Engineer: The target is a DUF3168 domain-containing protein, or possibly one domain of it, and the binder is a nanobody.

Target sequence: MSEEIKTALEEIQEDIKTFAEENNYYLISWDTEPDLIPKFPALAFFFEASLNEGAGLSEVYEFTVDTTLIIYHLKPISEFSYPIADISLAVEYFSQREYDVSLRLEDTTAGTSLLTRAEISLRKSVFVNKE

Starting nanobody: EVQLVESGGGLVEAGGSLRLSCVASGLTSRILAMAWFRQVPGQEREFVSHIFVLTDSTYYADSVKGRFTISRDNAKNAMYLQMNELKPDDTAVYYCAAAEVYYTKGRSPSQYDFWGQGTQVTVSS

Predicted structure:
Amino acid sequence: MSEEIKTALEEIQEDIKTFAEENNYYLISWDTEPDLIPKFPALAFFFEASLNEGAGLSEVYEFTVDTTLIIYHLKPISEFSYPIADISLAVEYFSQREYDVSLRLEDTTAGTSLLTRAEISLRKSVFVNKE
Amino acid sequence: EVQLVESGGGLVEAGGSLRLSCVASGLTSRILAMAWFRQVPGQEREFVSHIFVLTDSTYYADSVKGRFTISRDNAKNAMYLQMNELKPDDTAVYYCAAAEVYYTKGRSPSQYDFWGQGTQVTVSS
């Protein structure tokens, strides 16, 4: 793994852990079953990196690092049914740090509890010098 | 399952204004993004503007920034495009689009799931 990719992963992980700590998210493994989540709200993440083909005209390779955040909130009874403020804060936080951000929302359950599951994708380009 | 209907297109003189409307109906509870695109015959659809449904945060193509304003009325399930200082180059079919995934840089037609029929805007000199 190149130093540039390693540095990018460390920066993304630091941003996520800082966000989680400042907003009281309980960190879980990305494959944690919702029924086994011990505390809400909860956050998981995982990484994926890929090479962008067609960028071979320069002295650098371009990689895309895709990070997926999975955020679970207990779903309150309301006319909108999503925790708008909390989800919007997450999108804003990462957008201000120059990630390309996308958001998907869905409902799910943990036992008898209703959950909002927010999937936030963070995309960042990493340029690696050809040697 | 989501229907989008545009209205408000027409003929206007250069320098004039138009307001486009898009009303969404059907299973709209999962929609997180709405957008305007436009198309000139023989060309691909061009991004105009989008809005994030949860916060009403907006983004504009450089060609319309400062002249066009996207807005939403949550109660009416409606989106609007106020177009001021219109130019002949703004002549196009304008499309309303919506998506269940919000992208902060949602400028590609492939990022939108639902489309309206389009409304013609013609700007004369």

Where do they meet?

Analyst: Along a target strand and the helix beside it. The structures are computed, and every effect I describe rests on a model's assessment of the interface, not on measurement. Numbering is sequential along each chain, without an antibody scheme.

In the binder's CDR3, Y102 and T104 form backbone hydrogen bonds with target L103 and V101. Binder V101 rests on target R104, Y103 rests on target S102, and K105 forms a salt bridge with target D100. From CDR1, L32 covers target L103 to L105, while CDR2's F52 and L54 meet target L103 and I84, respectively.

Engineer: Is the binder worse after T to N at position 104?

Analyst: No, it is predicted to bind better, and this candidate becomes the working design. Asparagine keeps threonine's contacts with target V101, adds hydrogen bonds to target S95 and the Y99 backbone, and lies against D100. Its longer amide probably reaches partners that threonine cannot.

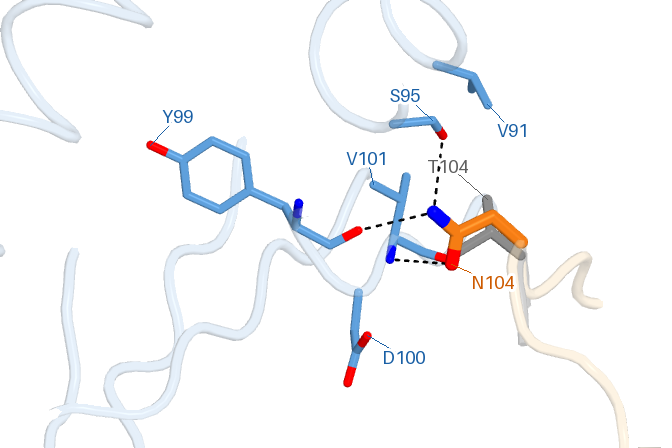
T to N at position 104, with the old side chain gray, the new one orange, and target S95, Y99, D100 and V101 blue. The close-ups each come from a single predicted structure, whose polar contacts are dashed; the text follows the consensus of the predictions, so the two can differ.

Engineer: What would you anticipate from F to M at position 52?

Analyst: A decline in predicted binding. The ring sits against target V91 and L103, whereas methionine only grazes L103. Binder L32 and Y102 gain some packing, apparently too little to compensate.

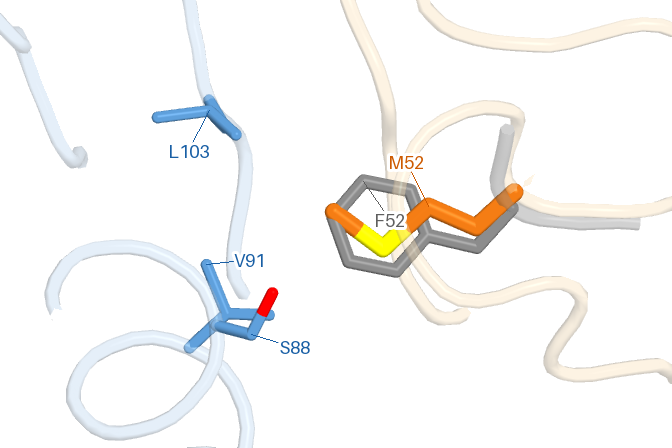
F to M at position 52, with target S88, V91 and L103.

Engineer: Does E to Y at position 100 favour binding or disfavour it?

Analyst: Neither, the prediction suggests. Either side chain at this CDR3 position only brushes target L103, so the working design keeps glutamate.

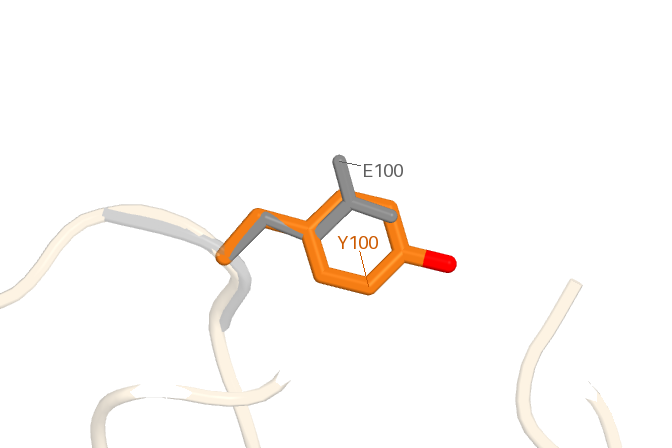
E to Y at position 100, with no target residue close enough to draw.

Engineer: Is binding weaker with R to K at position 30 and N to I at position 104?

Analyst: Yes, it is predicted to be far weaker, with no reliable placement on the target. Binder R30 has no steady contact at this stage. Isoleucine cannot make N104's side-chain hydrogen bonds, a plausible cause, though neither mutation is isolated.

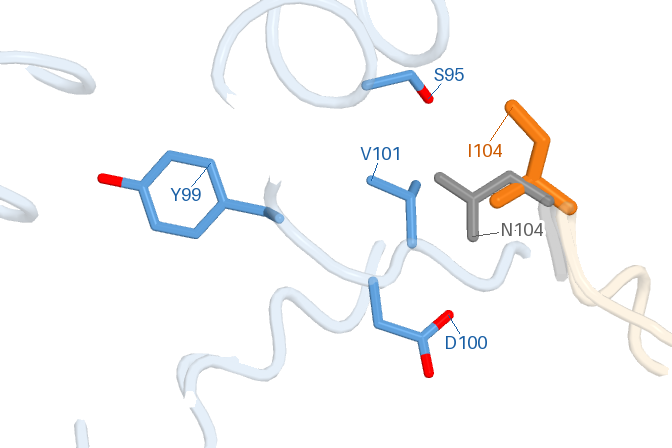
N to I at position 104, with target S95, Y99, D100 and V101.

Engineer: What should I expect from V to I at position 101?

Analyst: Weaker modelled binding. Both side chains lie against target R104, so the contacts don't explain the loss.

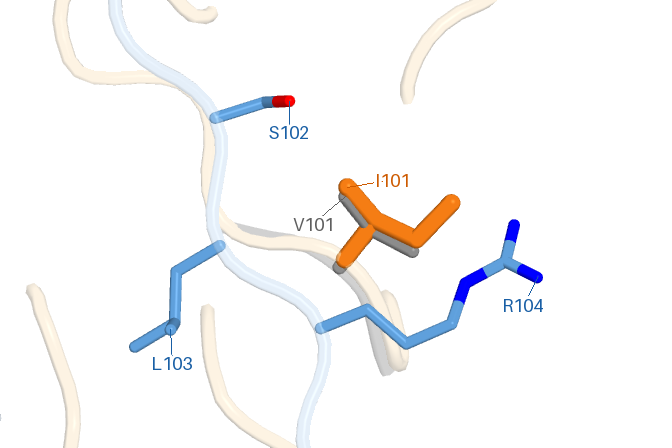
V to I at position 101, with target S102, L103 and R104.

Engineer: Does L to D at position 54 help or hurt?

Analyst: It hurts predicted binding. Packing against target I84 gives way to a hydrogen bond with S88, and binder F52 gains contact with both. This part of the helix seems to prefer nonpolar cover to a charge.

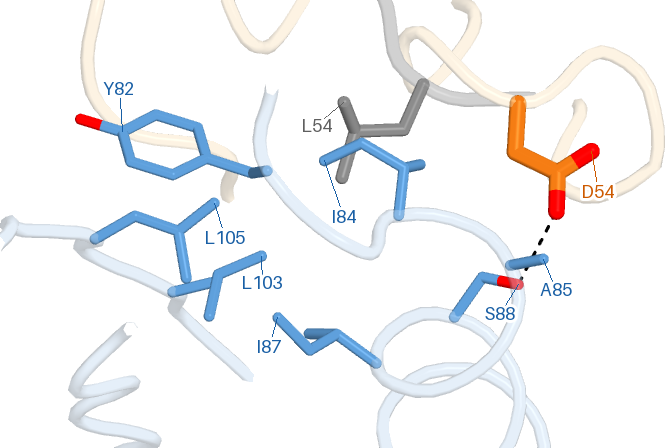
L to D at position 54, with target I84, I87 and S88.

Engineer: Is the candidate with R to S at position 30 and Y to R at position 102 a poorer binder?

Analyst: Yes, far poorer in the prediction, which settles on no dependable arrangement. In the working design, Y102 leans on target V91 while pairing with the strand. A charge may suit that nonpolar spot badly, but the other mutation could contribute.

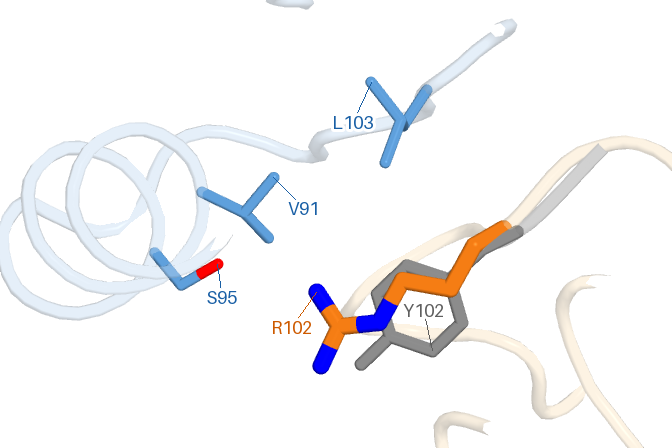
Y to R at position 102, with target V91, S95 and L103.

Engineer: What do you anticipate from F to I at position 52 with N to D at position 104?

Analyst: A steep decline in computed binding, leaving no trustworthy complex. The binder gives up both the ring against target V91 and L103 and the amide's hydrogen-bond donor. Aspartate might also repel target D100. These effects can't be separated.

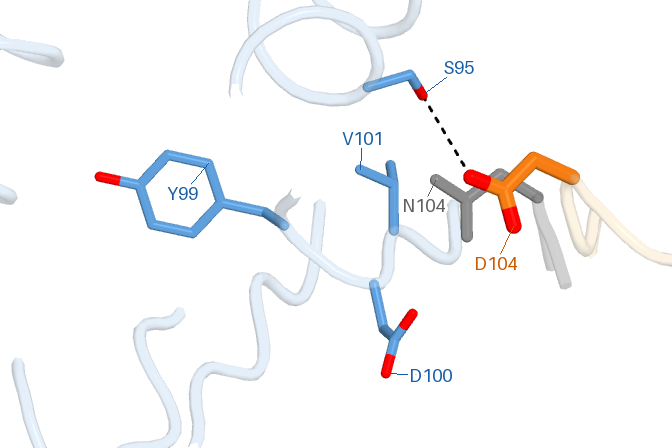
N to D at position 104, with target S95, Y99, D100 and V101.

Engineer: Do L to I at position 54 and V to A at position 101 favour binding or disfavour it?

Analyst: Together they are predicted to disfavour it. The new residues still touch target I84 and R104, respectively, so the contacts offer no clear cause.

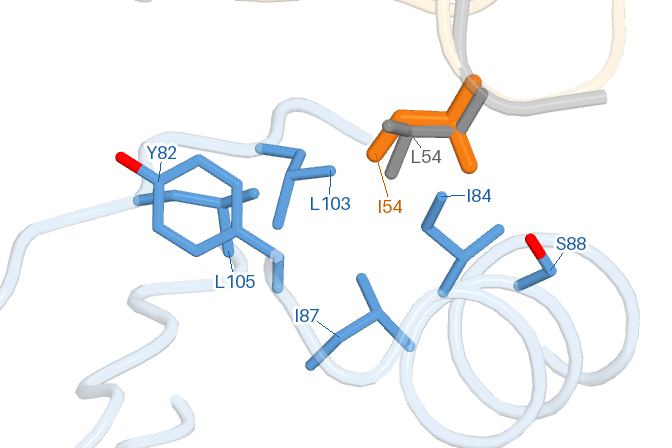
L to I at position 54, with target I84, I87 and S88.

Engineer: Is the binder worse after V to T at position 101 and N to T at position 104?

Analyst: Yes, it is expected to bind worse. Binder position 101 stays against target R104, but position 104 loses target S95, Y99 and D100. Undoing the earlier gain is the likely reason.

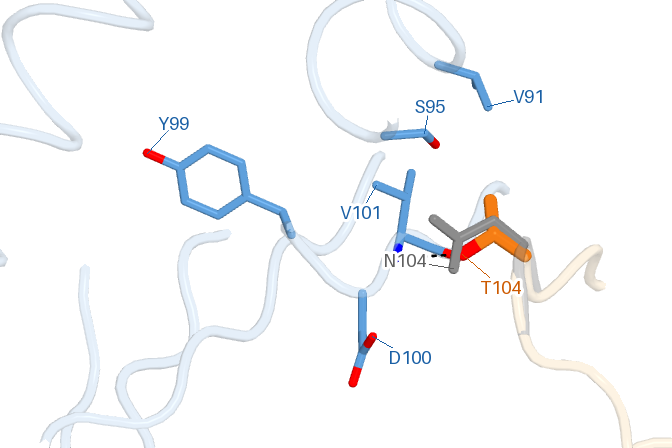
N to T at position 104, with target S95, Y99, D100 and V101.

Engineer: What would follow from L to V at position 32 and Y to L at position 102?

Analyst: A large predicted decline, with the binder's placement uncertain. In the working design, L32 covers target L103 and L105, and Y102 covers V91. Shrinking both may leave that nonpolar surface poorly filled.

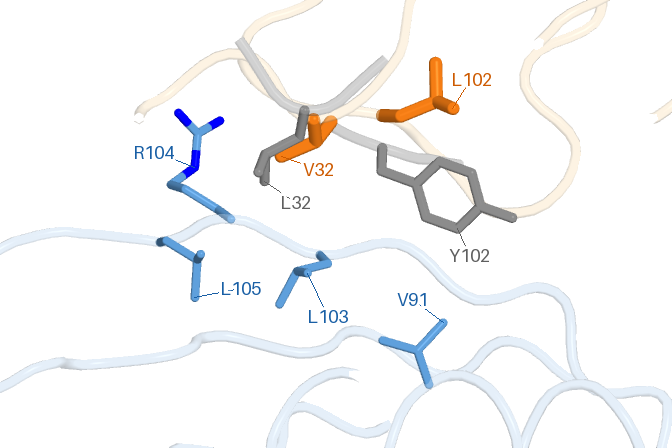
Y to L at position 102 and L to V at position 32, overlaid on the earlier pose, with target V91, L103, R104 and L105.

Engineer: Does V to L at position 101 help or hurt?

Analyst: It hurts modelled binding badly. Leucine keeps target R104 and adds L103, so the contacts don't account for the drop. Taken with isoleucine, it suggests extra bulk is unwelcome here.

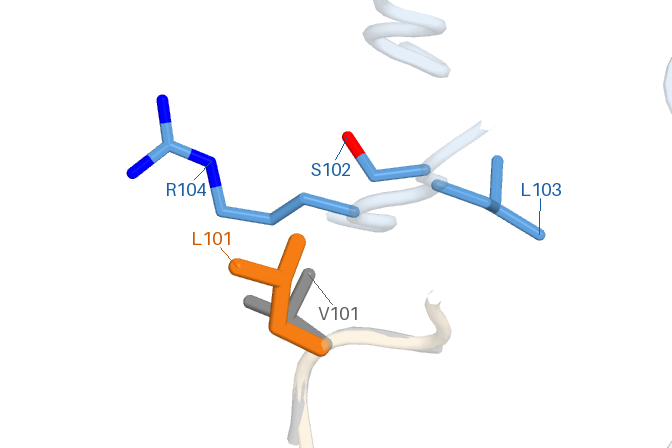
V to L at position 101, with target S102, L103 and R104.

Engineer: Is binding weaker with T to S at position 55 and V to T at position 101?

Analyst: No, it is predicted to be stronger, and both mutations join N104 in the working design. Binder position 55 still skims target S88, and position 101 still rests on R104. Threonine is valine-sized but polar, which may suit a neighbouring arginine, yet the contacts show no cause and neither mutation can take sole credit.

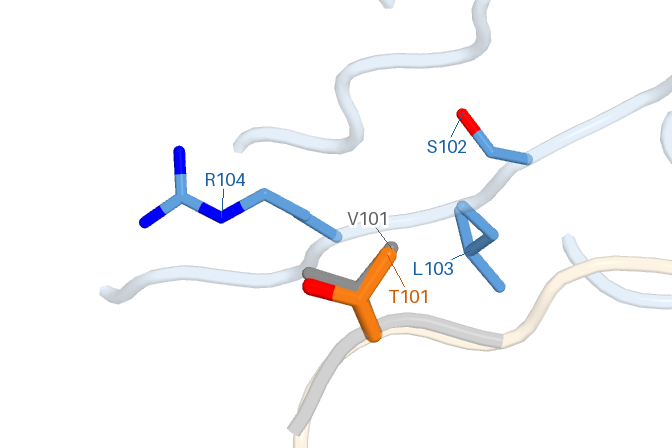
V to T at position 101, with target S102, L103 and R104.

Engineer: What would you expect from Y to K at position 102?

Analyst: A sharp fall in predicted binding, with no convincing docked structure. Lysine replaces the ring on target V91 with a flexible, charged chain, which may also unsettle the backbone pairing with target L103.

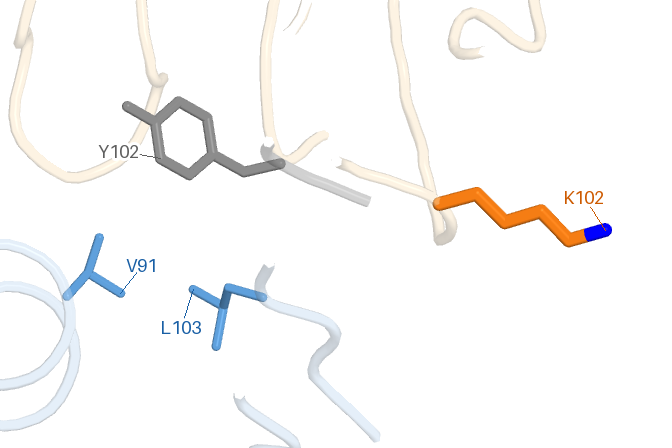
Y to K at position 102, overlaid on the earlier pose, with target V91 and L103.

Engineer: Do F to Y at position 52 and Y to F at position 103 favour binding or disfavour it?

Analyst: They strongly disfavour it in the model. Binder position 52 keeps target L103 but loses S88 and V91, while position 103 stays on S102. Binder T101 gains a hydrogen bond to target R104, but R30 loses the one it makes to the target L105 backbone in the working design. I suspect the added hydroxyl at position 52, though it isn't tested alone.

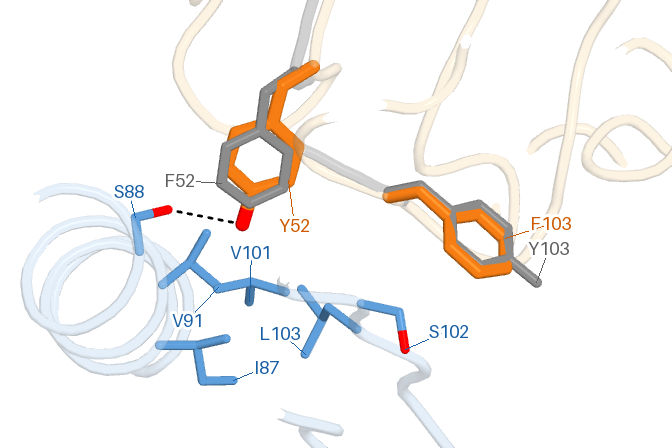
F to Y at position 52 and Y to F at position 103, with target S88, V91, S102 and L103.

Engineer: Is the binder worse after L to A at position 32 and Y to F at position 102?

Analyst: Yes, predicted binding is far worse. Phenylalanine preserves tyrosine's contacts, but alanine scarcely reaches target L103, where leucine spans L103 to L105. Binder R30 loses its hydrogen bond too. At target R104, binder E100 gains a salt bridge and T101 trades packing for a hydrogen bond. The missing leucine is the likelier cause, without being isolated.

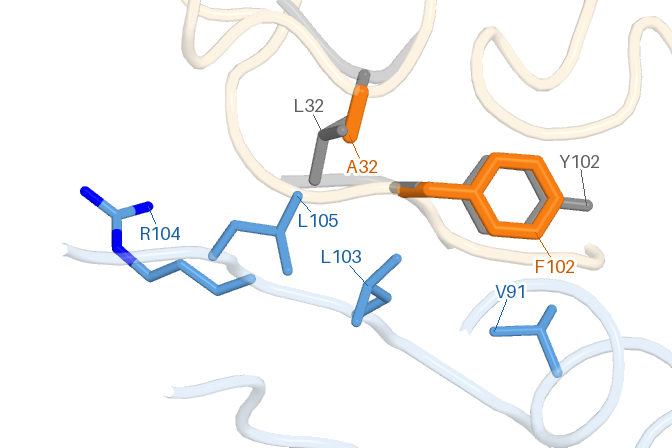
Y to F at position 102 and L to A at position 32, with target V91, L103, R104 and L105.

Engineer: What do you anticipate from F to E at position 52?

Analyst: A large decline in computed binding. Glutamate holds no stable contact where the ring meets target S88, V91 and L103, probably because burying a charge there is costly. Binder R30 again loses its hydrogen bond, and new contacts from T101 and Y102 don't make up the difference.

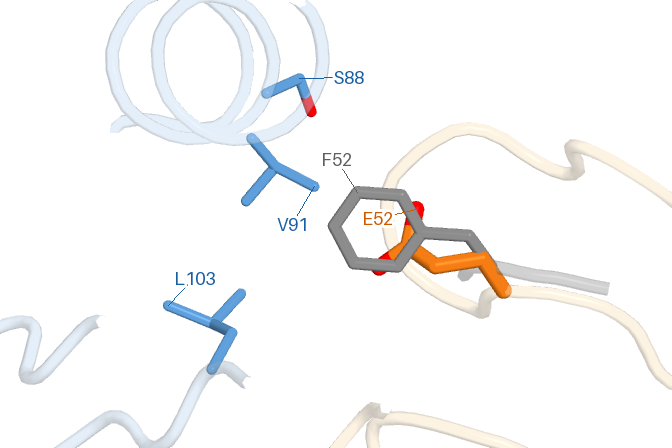
F to E at position 52, with target S88, V91 and L103.

Engineer: Does Y to D at position 102 help or hurt?

Analyst: It is predicted to hurt greatly, and no credible bound arrangement emerges. Short, charged aspartate seems a poor substitute for a ring against target V91.

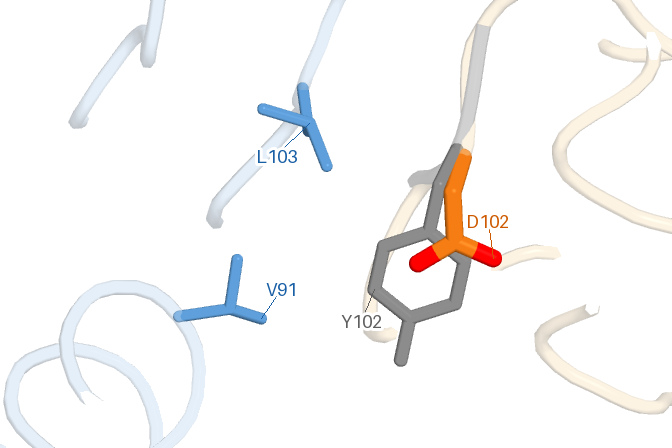
Y to D at position 102, with target V91 and L103.

Engineer: Which candidate comes out best overall?

Analyst: The one combining T to S at position 55, V to T at position 101 and T to N at position 104. It is predicted to bind far better than the start, with a confidently modelled interface.

Its sequence: EVQLVESGGGLVEAGGSLRLSCVASGLTSRILAMAWFRQVPGQEREFVSHIFVLSDSTYYADSVKGRFTISRDNAKNAMYLQMNELKPDDTAVYYCAAAETYYNKGRSPSQYDFWGQGTQVTVSS

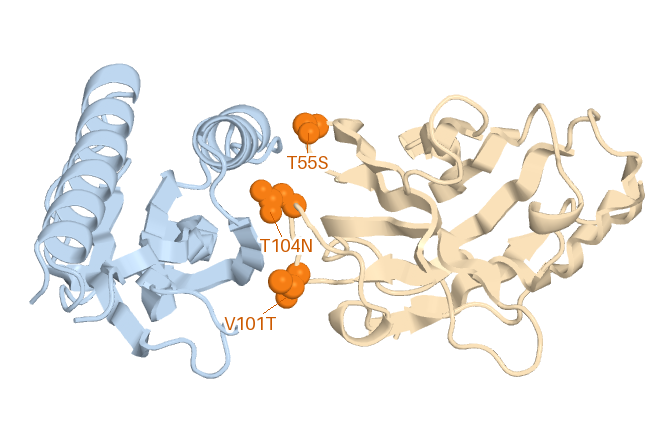
The whole final complex, with the target pale blue, the binder pale orange and the side chains that differ from the start as orange spheres.

Engineer: So what does this target want from a binder?

Analyst: The predictions favour a CDR3 that pairs with the target strand through the backbone at positions 102 and 104. Asparagine at 104 extends the hydrogen bonding to target S95 and Y99. Binder K105's salt bridge to target D100 and R30's bond to the L105 backbone accompany this, though neither residue is varied alone.

They also favour nonpolar cover across strand and helix: binder L32 over target L103 to L105, F52 against S88, V91 and L103, L54 against I84 and I87, and the ring of Y102 on V91. Beside target R104, binder position 101 does best with a compact, branched residue, with threonine favoured in the company of S55.

They disfavour charges at binder positions 52, 54 and 102, replacing F52, and extra bulk at 101. Paired mutations also argue against shortening L32 or giving up the amide at 104.